Nanobody variants against Syd from Idiomarina loihiensis

The target is the protein Syd from Idiomarina loihiensis. The site on it consists mostly of helical residues, together with parts of several strands and loops. The binder is a nanobody (VHH) of 121 residues. All structures and binding effects described here are computed, not measured.

Target sequence: MKTLEESIDALMTRYKENVPVRYTEYVEEWNSPIYGTVIDENTVEWTPCRQPEALNFDDLESALEMSFHQSIKTLFGRWYAGDLALDYQGHTISLLQTQSAEDGERLLENITGHILMKRRLKQPETVFIGLGSEDDGLLVTIDNQSGAVGLEWVGKEQHDVLSDSLAAWLDNCQPQVETDKNS

Starting nanobody: EVQLVESGGGLVQAGGSLRLFCAASGFTVSFNYMAWLRQAPGKRREWVALIEASGRTDYADSVKDRFTISRDNAKNTVSLQMNSLKPEDTAIYFCAAKTRYRMRKTEYDYWGQGTQVTVSS

Here is the predicted structure of the unmutated complex.
């Protein structure tokens, strides 16, 4: 039985094994901790690295008067990485990650906007963790109360539950290894 | 369907100014990350400026203090005010965007067709 941390780490290992060189946009001024070998003025290799201090949700929890499901905090607090291109049951998904502490701050702002939208619409509160690569506006989210991973369109409730837990869902995701045109 | 359409490009003398516009449809500029990038002849595309959903802005060092990105939420447009133009600023300028559900500043999902800016000496 794997903890969520073990499932995340196993996924990172599978990702590195199946996508052995990973590229992202290079901007020297941004000095991301994941940056490795600079390929050219716009491209850098990246490698995931552990966050030295986990992204802190405390201030946001206080401001929104809520507690986030632990799986959300663990997912976004463990690694700095580029987004992971994954396959889940034949569907392409981009699993969101942060590349730096500055990205973490933007993530928290974006989560705030999403939560306030859910409250305005009187929908169950969810937090986005991924994007459906084939469909504009399709999110992979975690239901904050149950921890269930599901699909939802922006502005709508989860319409399809993929797994009752993040750890189980991640264990069934595989890196996309075929002909995607990474740049 | 998301569309981004740039306008306002043209020929201008060095030291002059020009304002570019990017009109968005199918996409709300204030909810998203909007950016300008440029590509000079024979060179790779480079990032120029961005405006985050929060309204925060950032600029490449080469244009800092000369260019200003802004948005008009009522018109659903983003603009780039370019002052003190140099021949080195000659390029095709592209508007680009991504949703707030992506945290990276530079990975863009949507692109305009580009507008030419030519700075003569």
């Amino acid at each position: 039985m794997k903890t969520l941390e073990e499932s995340i780490d196993a996924l990172m290992t599978r990702y590195k094994e199946n996508v052995p060189v990973r590229y992202t946009e290079y901007v020297e001024e941004w000095n991301s901790p994941i940056y490795g070998t600079v390929i050219d003025e716009n491209t850098v290799e990246w490698t995931p690295c552990r966050q030295p201090e986990a992204l802190n949700f405390d201030d946001l929890e206080s401001a929104l008067e809520m507690s986030f499901h632990q799986s959300i905090k663990t997912l976004f607090g463990r690694w700095y990485a580029g987004d992971l291109a994954l396959d889940y049951q034949g569907h392409t998904i981009s699993l969101l990650q942060t590349q730096s502490a500055e990205d973490g701050e933007r993530l928290l702002e974006n989560i705030t906007g999403h939560i306030l939208m859910k409250r305005r619409l009187k929908q169950p509160e969810t937090v986005f963790i991924g994007l459906g690569s084939e469909d504009d506006g399709l999110l992979v989210t975690i239901d904050n109360q149950s921890g269930a991973v599901g699909l939802e369109w922006v502005g709508k409730e989860q319409h399809d539950v993929l797994s009752d837990s993040l750890a189980a869902w991640l264990d069934n995701c595989q890196p996309q290894v075929e002909t995607d045109k990474n740049s | 369907e998301v569309q981004l359409v740039e306008s306002g490009g043209g020929l201008v003398q060095a030291g002059g100014s020009l304002r570019l516009f990017c009109a968005a449809s199918g996409f709300t500029v204030s909810f998203n990350y909007m950016a300008w990038l440029r590509q000079a002849p024979g060179k790779r595309r480079e990032w120029v400026a961005l405006i985050e959903a929060s309204g925060r802005t950032d600029y490449a060092d080469s244009v800092k203090d000369r260019f200003t990105i802004s948005r008009d939420n009522a018109k659903n447009t983003v603009s780039l005010q370019m002052n003190s133009l140099k021949p080195e600023d000659t390029a095709i300028y592209f508007c680009a965007a991504k949703t707030r559900y992506r945290m990276r500043k530079t990975e863009y999902d949507y692109w305009g067709q580009g507008t030419q800016v030519t700075v003569s000496s």

Residues are numbered sequentially along each chain, without an antibody numbering scheme. Each step mutates the best design so far and is compared with it. The starting nanobody has no reliably predicted position on Syd.

Step 1. The predicted effect of Arg104Asn on binding is neutral. Replacing this long, positive CDR3 side chain with a short amide leaves the nanobody's placement as uncertain as before, so there are no contacts to compare. Arg104 stays.

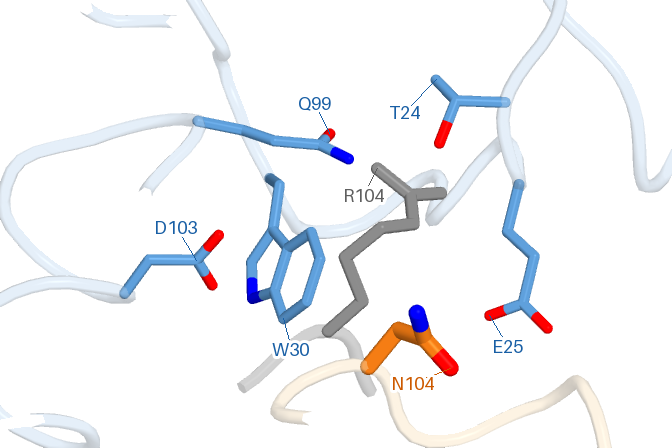
Arg104Asn, with the old side chain in gray, the new one in orange and target residues, including Glu25, Trp30, Gln99 and Asp103, in blue. The close-ups each come from a single predicted structure, whose polar contacts are dashed; the discussion ignores those that don't recur across predictions.

Step 2. As far as predicted binding goes, Phe31Gly is detrimental. Glycine removes the side chain and may loosen CDR1, but neither version docks convincingly enough to show a cause. The mutation is dropped.

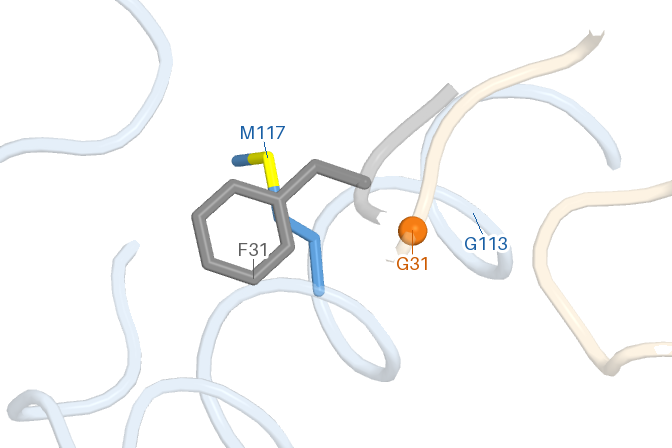
Phe31Gly near target Gly113 and Met117, with the old binder laid onto the new pose.

Step 3. With Phe31Lys, predicted binding deteriorates relative to the best design so far. A flexible, positive side chain in place of the CDR1 ring still gives no dependable placement, so contacts cannot explain the decline. The starting design is retained.

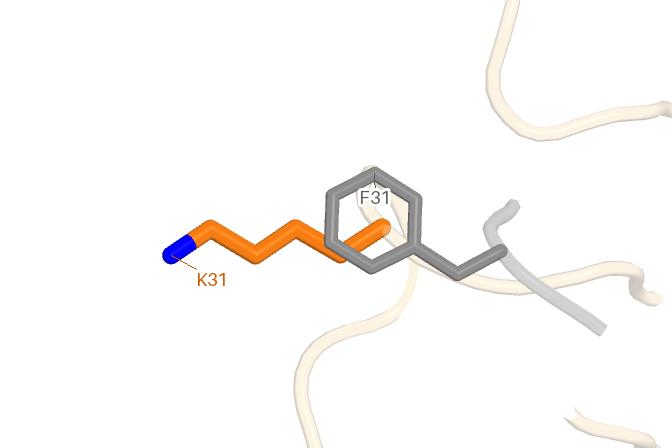
Phe31Lys, with no target residue close enough to be drawn.

Step 4. Our model estimates that Phe31Asp boosts binding. The nanobody now takes a well-defined position, although Asp31 itself makes no consistent contact with Syd. Since glycine and lysine both fare worse, the benefit may lie in a short, negative side chain more than in losing the ring. Asp31 is carried forward.

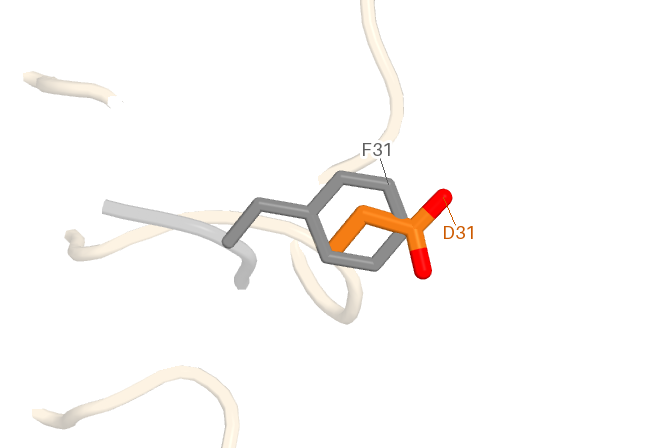
Phe31Asp, with no target residue within drawing range.

Step 5. Asp31Val in CDR1 is predicted to strongly disfavor binding. The defined placement disappears, even though aspartate has no persistent target contact to lose. Valine, like phenylalanine, is hydrophobic and uncharged, which fits a preference for an acidic residue here. Asp31 stays.

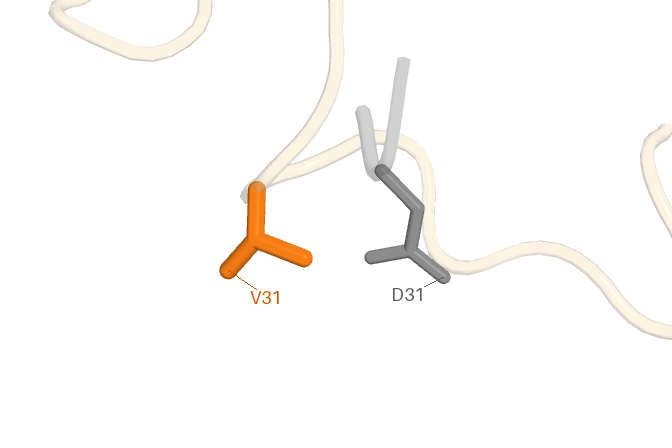
Asp31Val, with no target residue near enough to appear.

Step 6. For modelled binding, Asp58Tyr is inconsequential. Neither residue at this CDR2 position keeps contact with Syd. Elsewhere, binder Arg102 gains a salt bridge to target Asp135 and binder Tyr110 a hydrogen bond to its backbone, while binder Asp109 brings a like charge close to it. Binder Tyr33 no longer rests on target Asn110, and binder Glu52 loses its salt bridge to target Arg106. These changes may offset one another, and Asp58 stays.

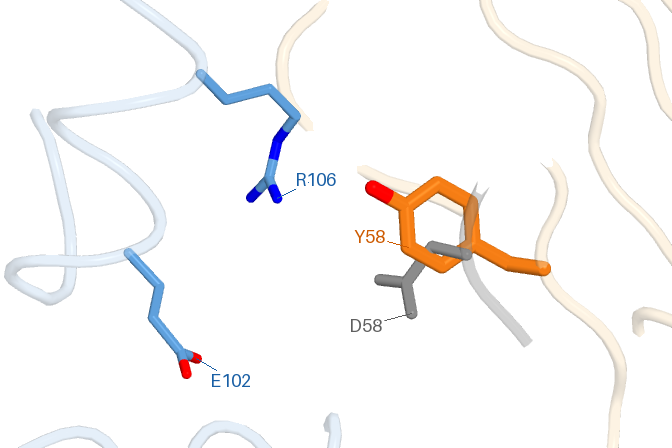
Asp58Tyr with target Glu102 and Arg106.

Step 7. The predicted effect of Met103Glu on binding is strongly detrimental. In CDR3, the methionine lies against target Arg106 and Leu107, whereas the glutamate variant cannot be placed reliably. Despite the nearby arginine, this patch probably needs nonpolar surface and tolerates a carboxylate poorly. The mutation is dropped.

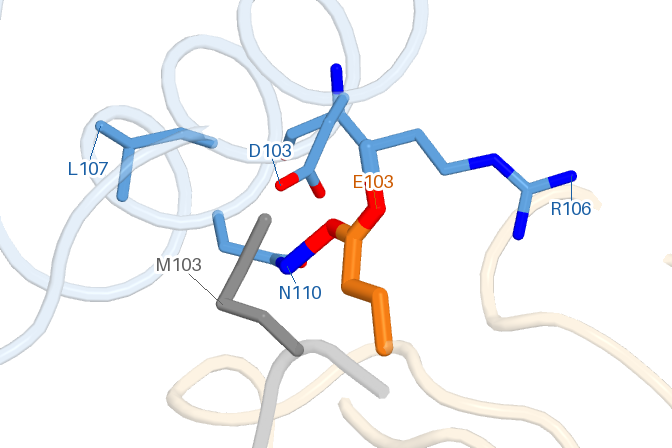
Met103Glu with target Asp103, Arg106, Leu107 and Asn110.

Step 8. As far as predicted binding goes, Tyr101Leu + Met103Asn is highly detrimental. Binder Tyr101, also in CDR3, hydrogen-bonds to target His114 and nestles among target His114, Phe128, Leu139 and Val154. Leucine lacks its ring and hydroxyl, while asparagine offers target Arg106 and Leu107 less nonpolar surface than methionine does. No clear binding position remains, and the loss cannot be assigned to either mutation alone. Neither is kept.

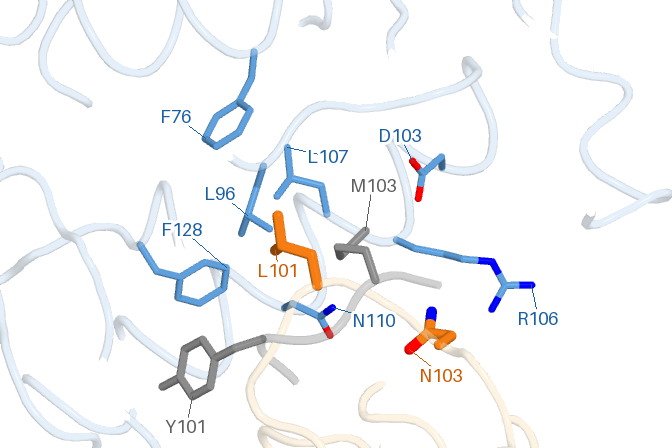
Tyr101Leu + Met103Asn with target residues including Leu96, Arg106, Leu107, Asn110 and Phe128.

Step 9. With Glu52His + Met103Trp, predicted binding improves greatly over the best design so far. Tryptophan preserves the packing against target Arg106 and Leu107 and adds a hydrogen bond to target Asp103, as its large ring and NH group allow. In CDR2, Glu52 forms a salt bridge with target Arg106 but sits near the like-charged target Glu109. Histidine gives up both the attraction and the repulsion, and only grazes Glu109. The nanobody also shifts: its Arg104 leaves target Glu25 for target Trp30 and Asp103, and its Thr106 meets Trp30 too. Binder Asp61 moves away from the like charge of target Glu29, and binder Arg100 loses a backbone hydrogen bond to target Asn110. The two mutations' shares in the gain are unknown, and both are carried forward.

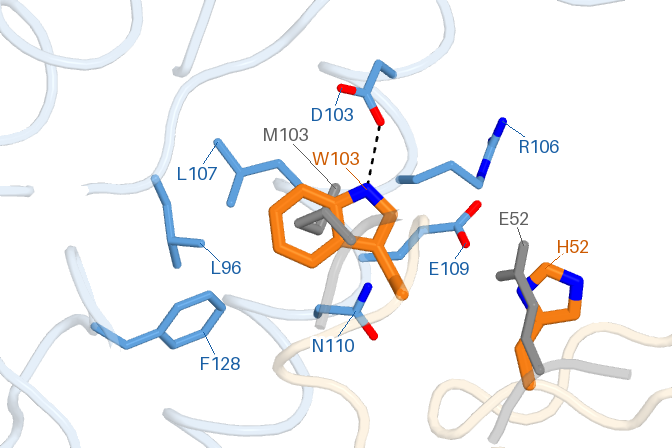
Glu52His + Met103Trp with target residues including Asp103, Arg106, Leu107 and Glu109.

Step 10. Our model estimates that His52Glu + Tyr101Phe sharply diminishes binding. The nanobody no longer docks reliably. Phenylalanine keeps the ring but lacks the hydroxyl for bonding to target His114, and glutamate may restore the repulsion with target Glu109. Either or both could be responsible, so His52 and Tyr101 both stay.

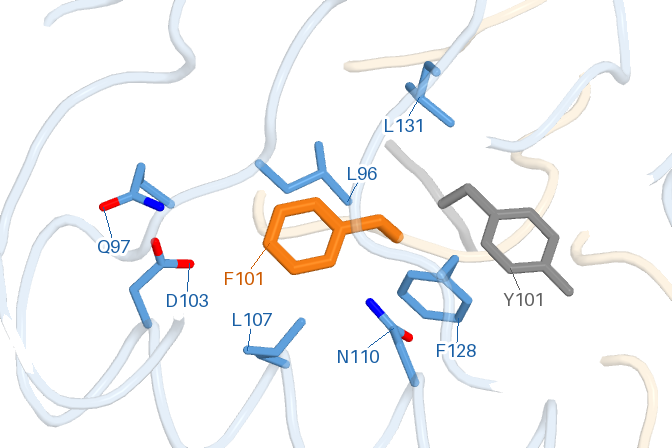
Tyr101Phe with target residues including Leu96, Leu107, Asn110, Phe128 and Leu131.

Step 11. Arg100Ile in CDR3 is predicted to favor binding. Arginine lies against target Asn110 and Gly113, while isoleucine packs against Asn110 and His114 and regains the backbone hydrogen bond to Asn110. A compact, nonpolar side chain may let the loop sit more snugly on this helix. Binder Ser54 also gains a hydrogen bond to target Glu109 and contact with Glu109 and Thr112, while binder Thr106 lets go of target Glu25 and Trp30. Ile100 is carried forward.

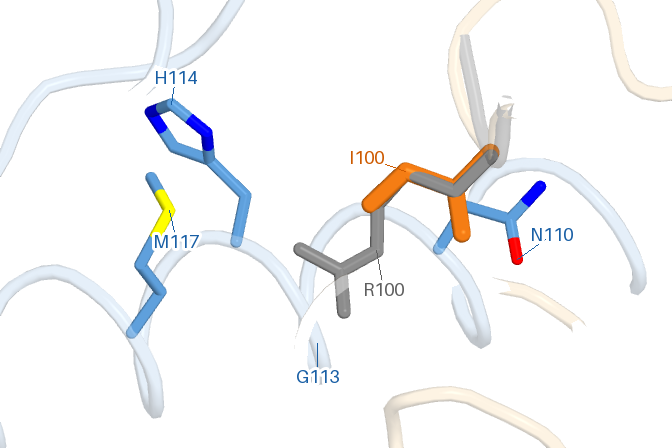
Arg100Ile with target Asn110, Gly113, His114 and Met117.

Step 12. For modelled binding, Tyr33Thr makes little difference. This CDR1 tyrosine touches and hydrogen-bonds to target Asn110, whereas the shorter threonine has no lasting target contact. Binder Trp103 trades packing with target Asp103 for Phe128, binder Ser54 loses packing with target Glu109, and binder Asp109 approaches the like-charged target Asp136. The contacts do not explain why the losses cost so little. Tyr33 stays.

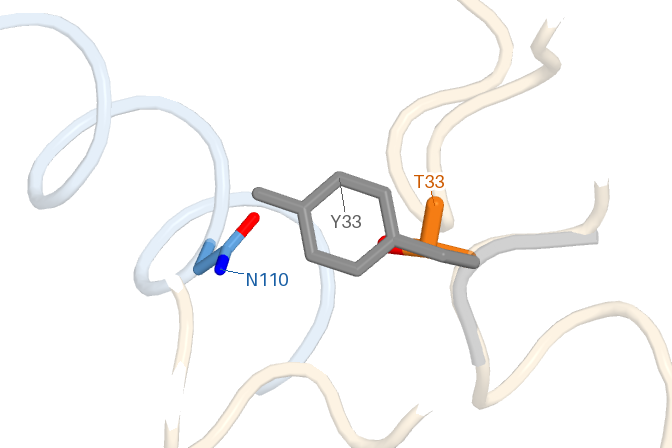
Tyr33Thr with target Asn110.

Step 13. The predicted effect of Ser54Ile + Arg102Val on binding is neutral. In CDR2, isoleucine still lies against target Glu109 and Thr112 but loses the serine's hydrogen bond to Glu109. Binder His52 forms one instead, which may compensate. In CDR3, valine only brushes target Leu131, where arginine makes fuller contact. Neither mutation is kept.

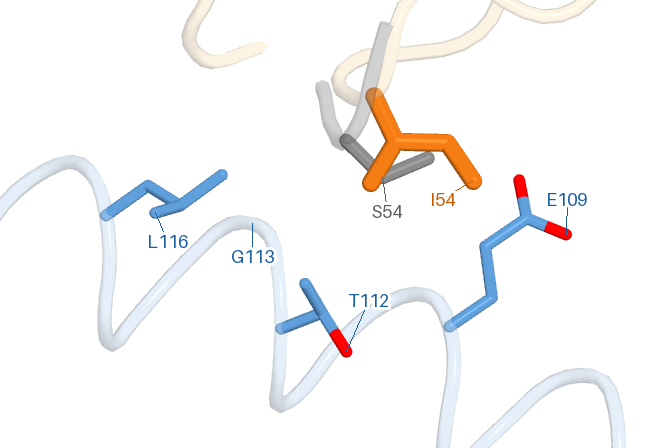
Ser54Ile with target Glu109, Thr112, Gly113 and Leu116.

Step 14. As far as predicted binding goes, His52Tyr is detrimental. A glancing contact with target Glu109 gives way to an equally light one with target Arg106. Binder Arg102 gains hydrogen bonds to the backbone of target Ser133 and Glu134 and packs against the latter. However, packing is lost between binder Ser54 and target Glu109, and between binder Trp103 and target Asp103. The larger ring may disturb the fit against the helical surface. His52 stays.

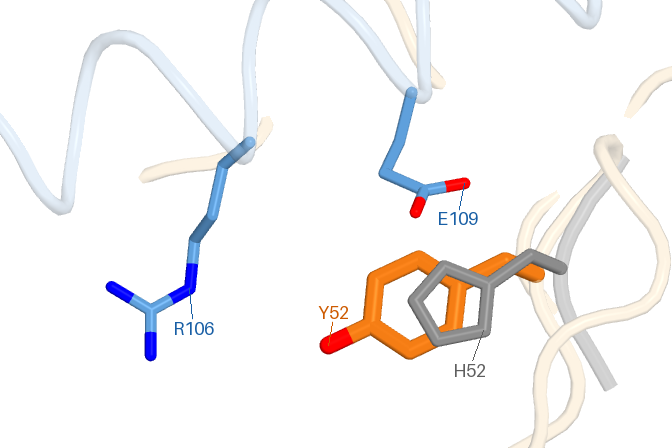
His52Tyr with target Arg106 and Glu109.

The best design overall comes from step 11 and carries Phe31Asp + Glu52His + Arg100Ile + Met103Trp. It is predicted to bind far better than the start, and its interface is modelled with confidence.

Final nanobody: EVQLVESGGGLVQAGGSLRLFCAASGFTVSDNYMAWLRQAPGKRREWVALIHASGRTDYADSVKDRFTISRDNAKNTVSLQMNSLKPEDTAIYFCAAKTIYRWRKTEYDYWGQGTQVTVSS

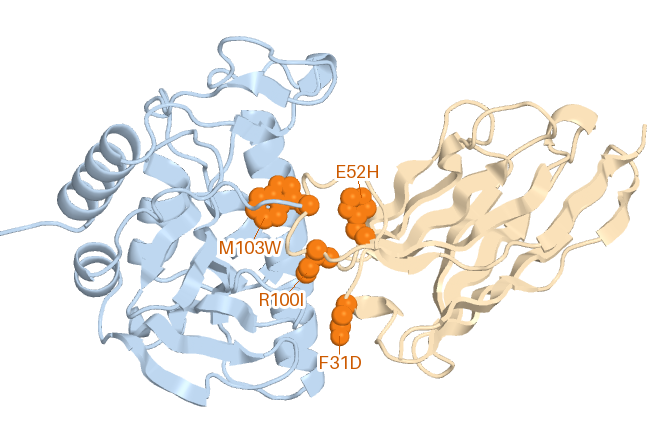
The whole final complex, with Syd in pale blue, the nanobody in pale orange and side chains that differ from the start as orange spheres.

The predictions favor an interface carried mainly by binder positions 100 to 104 in CDR3. Position 100 suits a compact, nonpolar residue against target Asn110 and His114. Tyr101 and Trp103 each combine a broad ring with a hydrogen bond: the tyrosine covers target Phe128, Leu139 and Val154 and bonds to His114, while the tryptophan covers target Leu96, Arg106 and Leu107 and bonds to Asp103. Binder Arg102 rests on target Leu131. Binder Arg104 lies against target Trp30 and Gln99, bonds to the Gln97 backbone and forms salt bridges with target Asp83 and Asp103. This suggests a place for a long, positive side chain, although its only substitution, made before the nanobody had a defined position, is neutral.

Outside CDR3, the predictions favor aspartate at binder position 31, which in the final model touches target Met117 and pairs with target Arg120, also a hydrogen-bond partner of binder Ser30. Histidine is preferred to tyrosine at binder position 52, near where binder Ser54 and Arg56 meet target Glu109. Binder position 33, and positions 54 and 102 changed together, appear more tolerant. The predictions argue against glycine, lysine, valine or phenylalanine at binder position 31 and glutamate at 103. They also caution against replacing Tyr101, though that evidence comes only from paired mutations.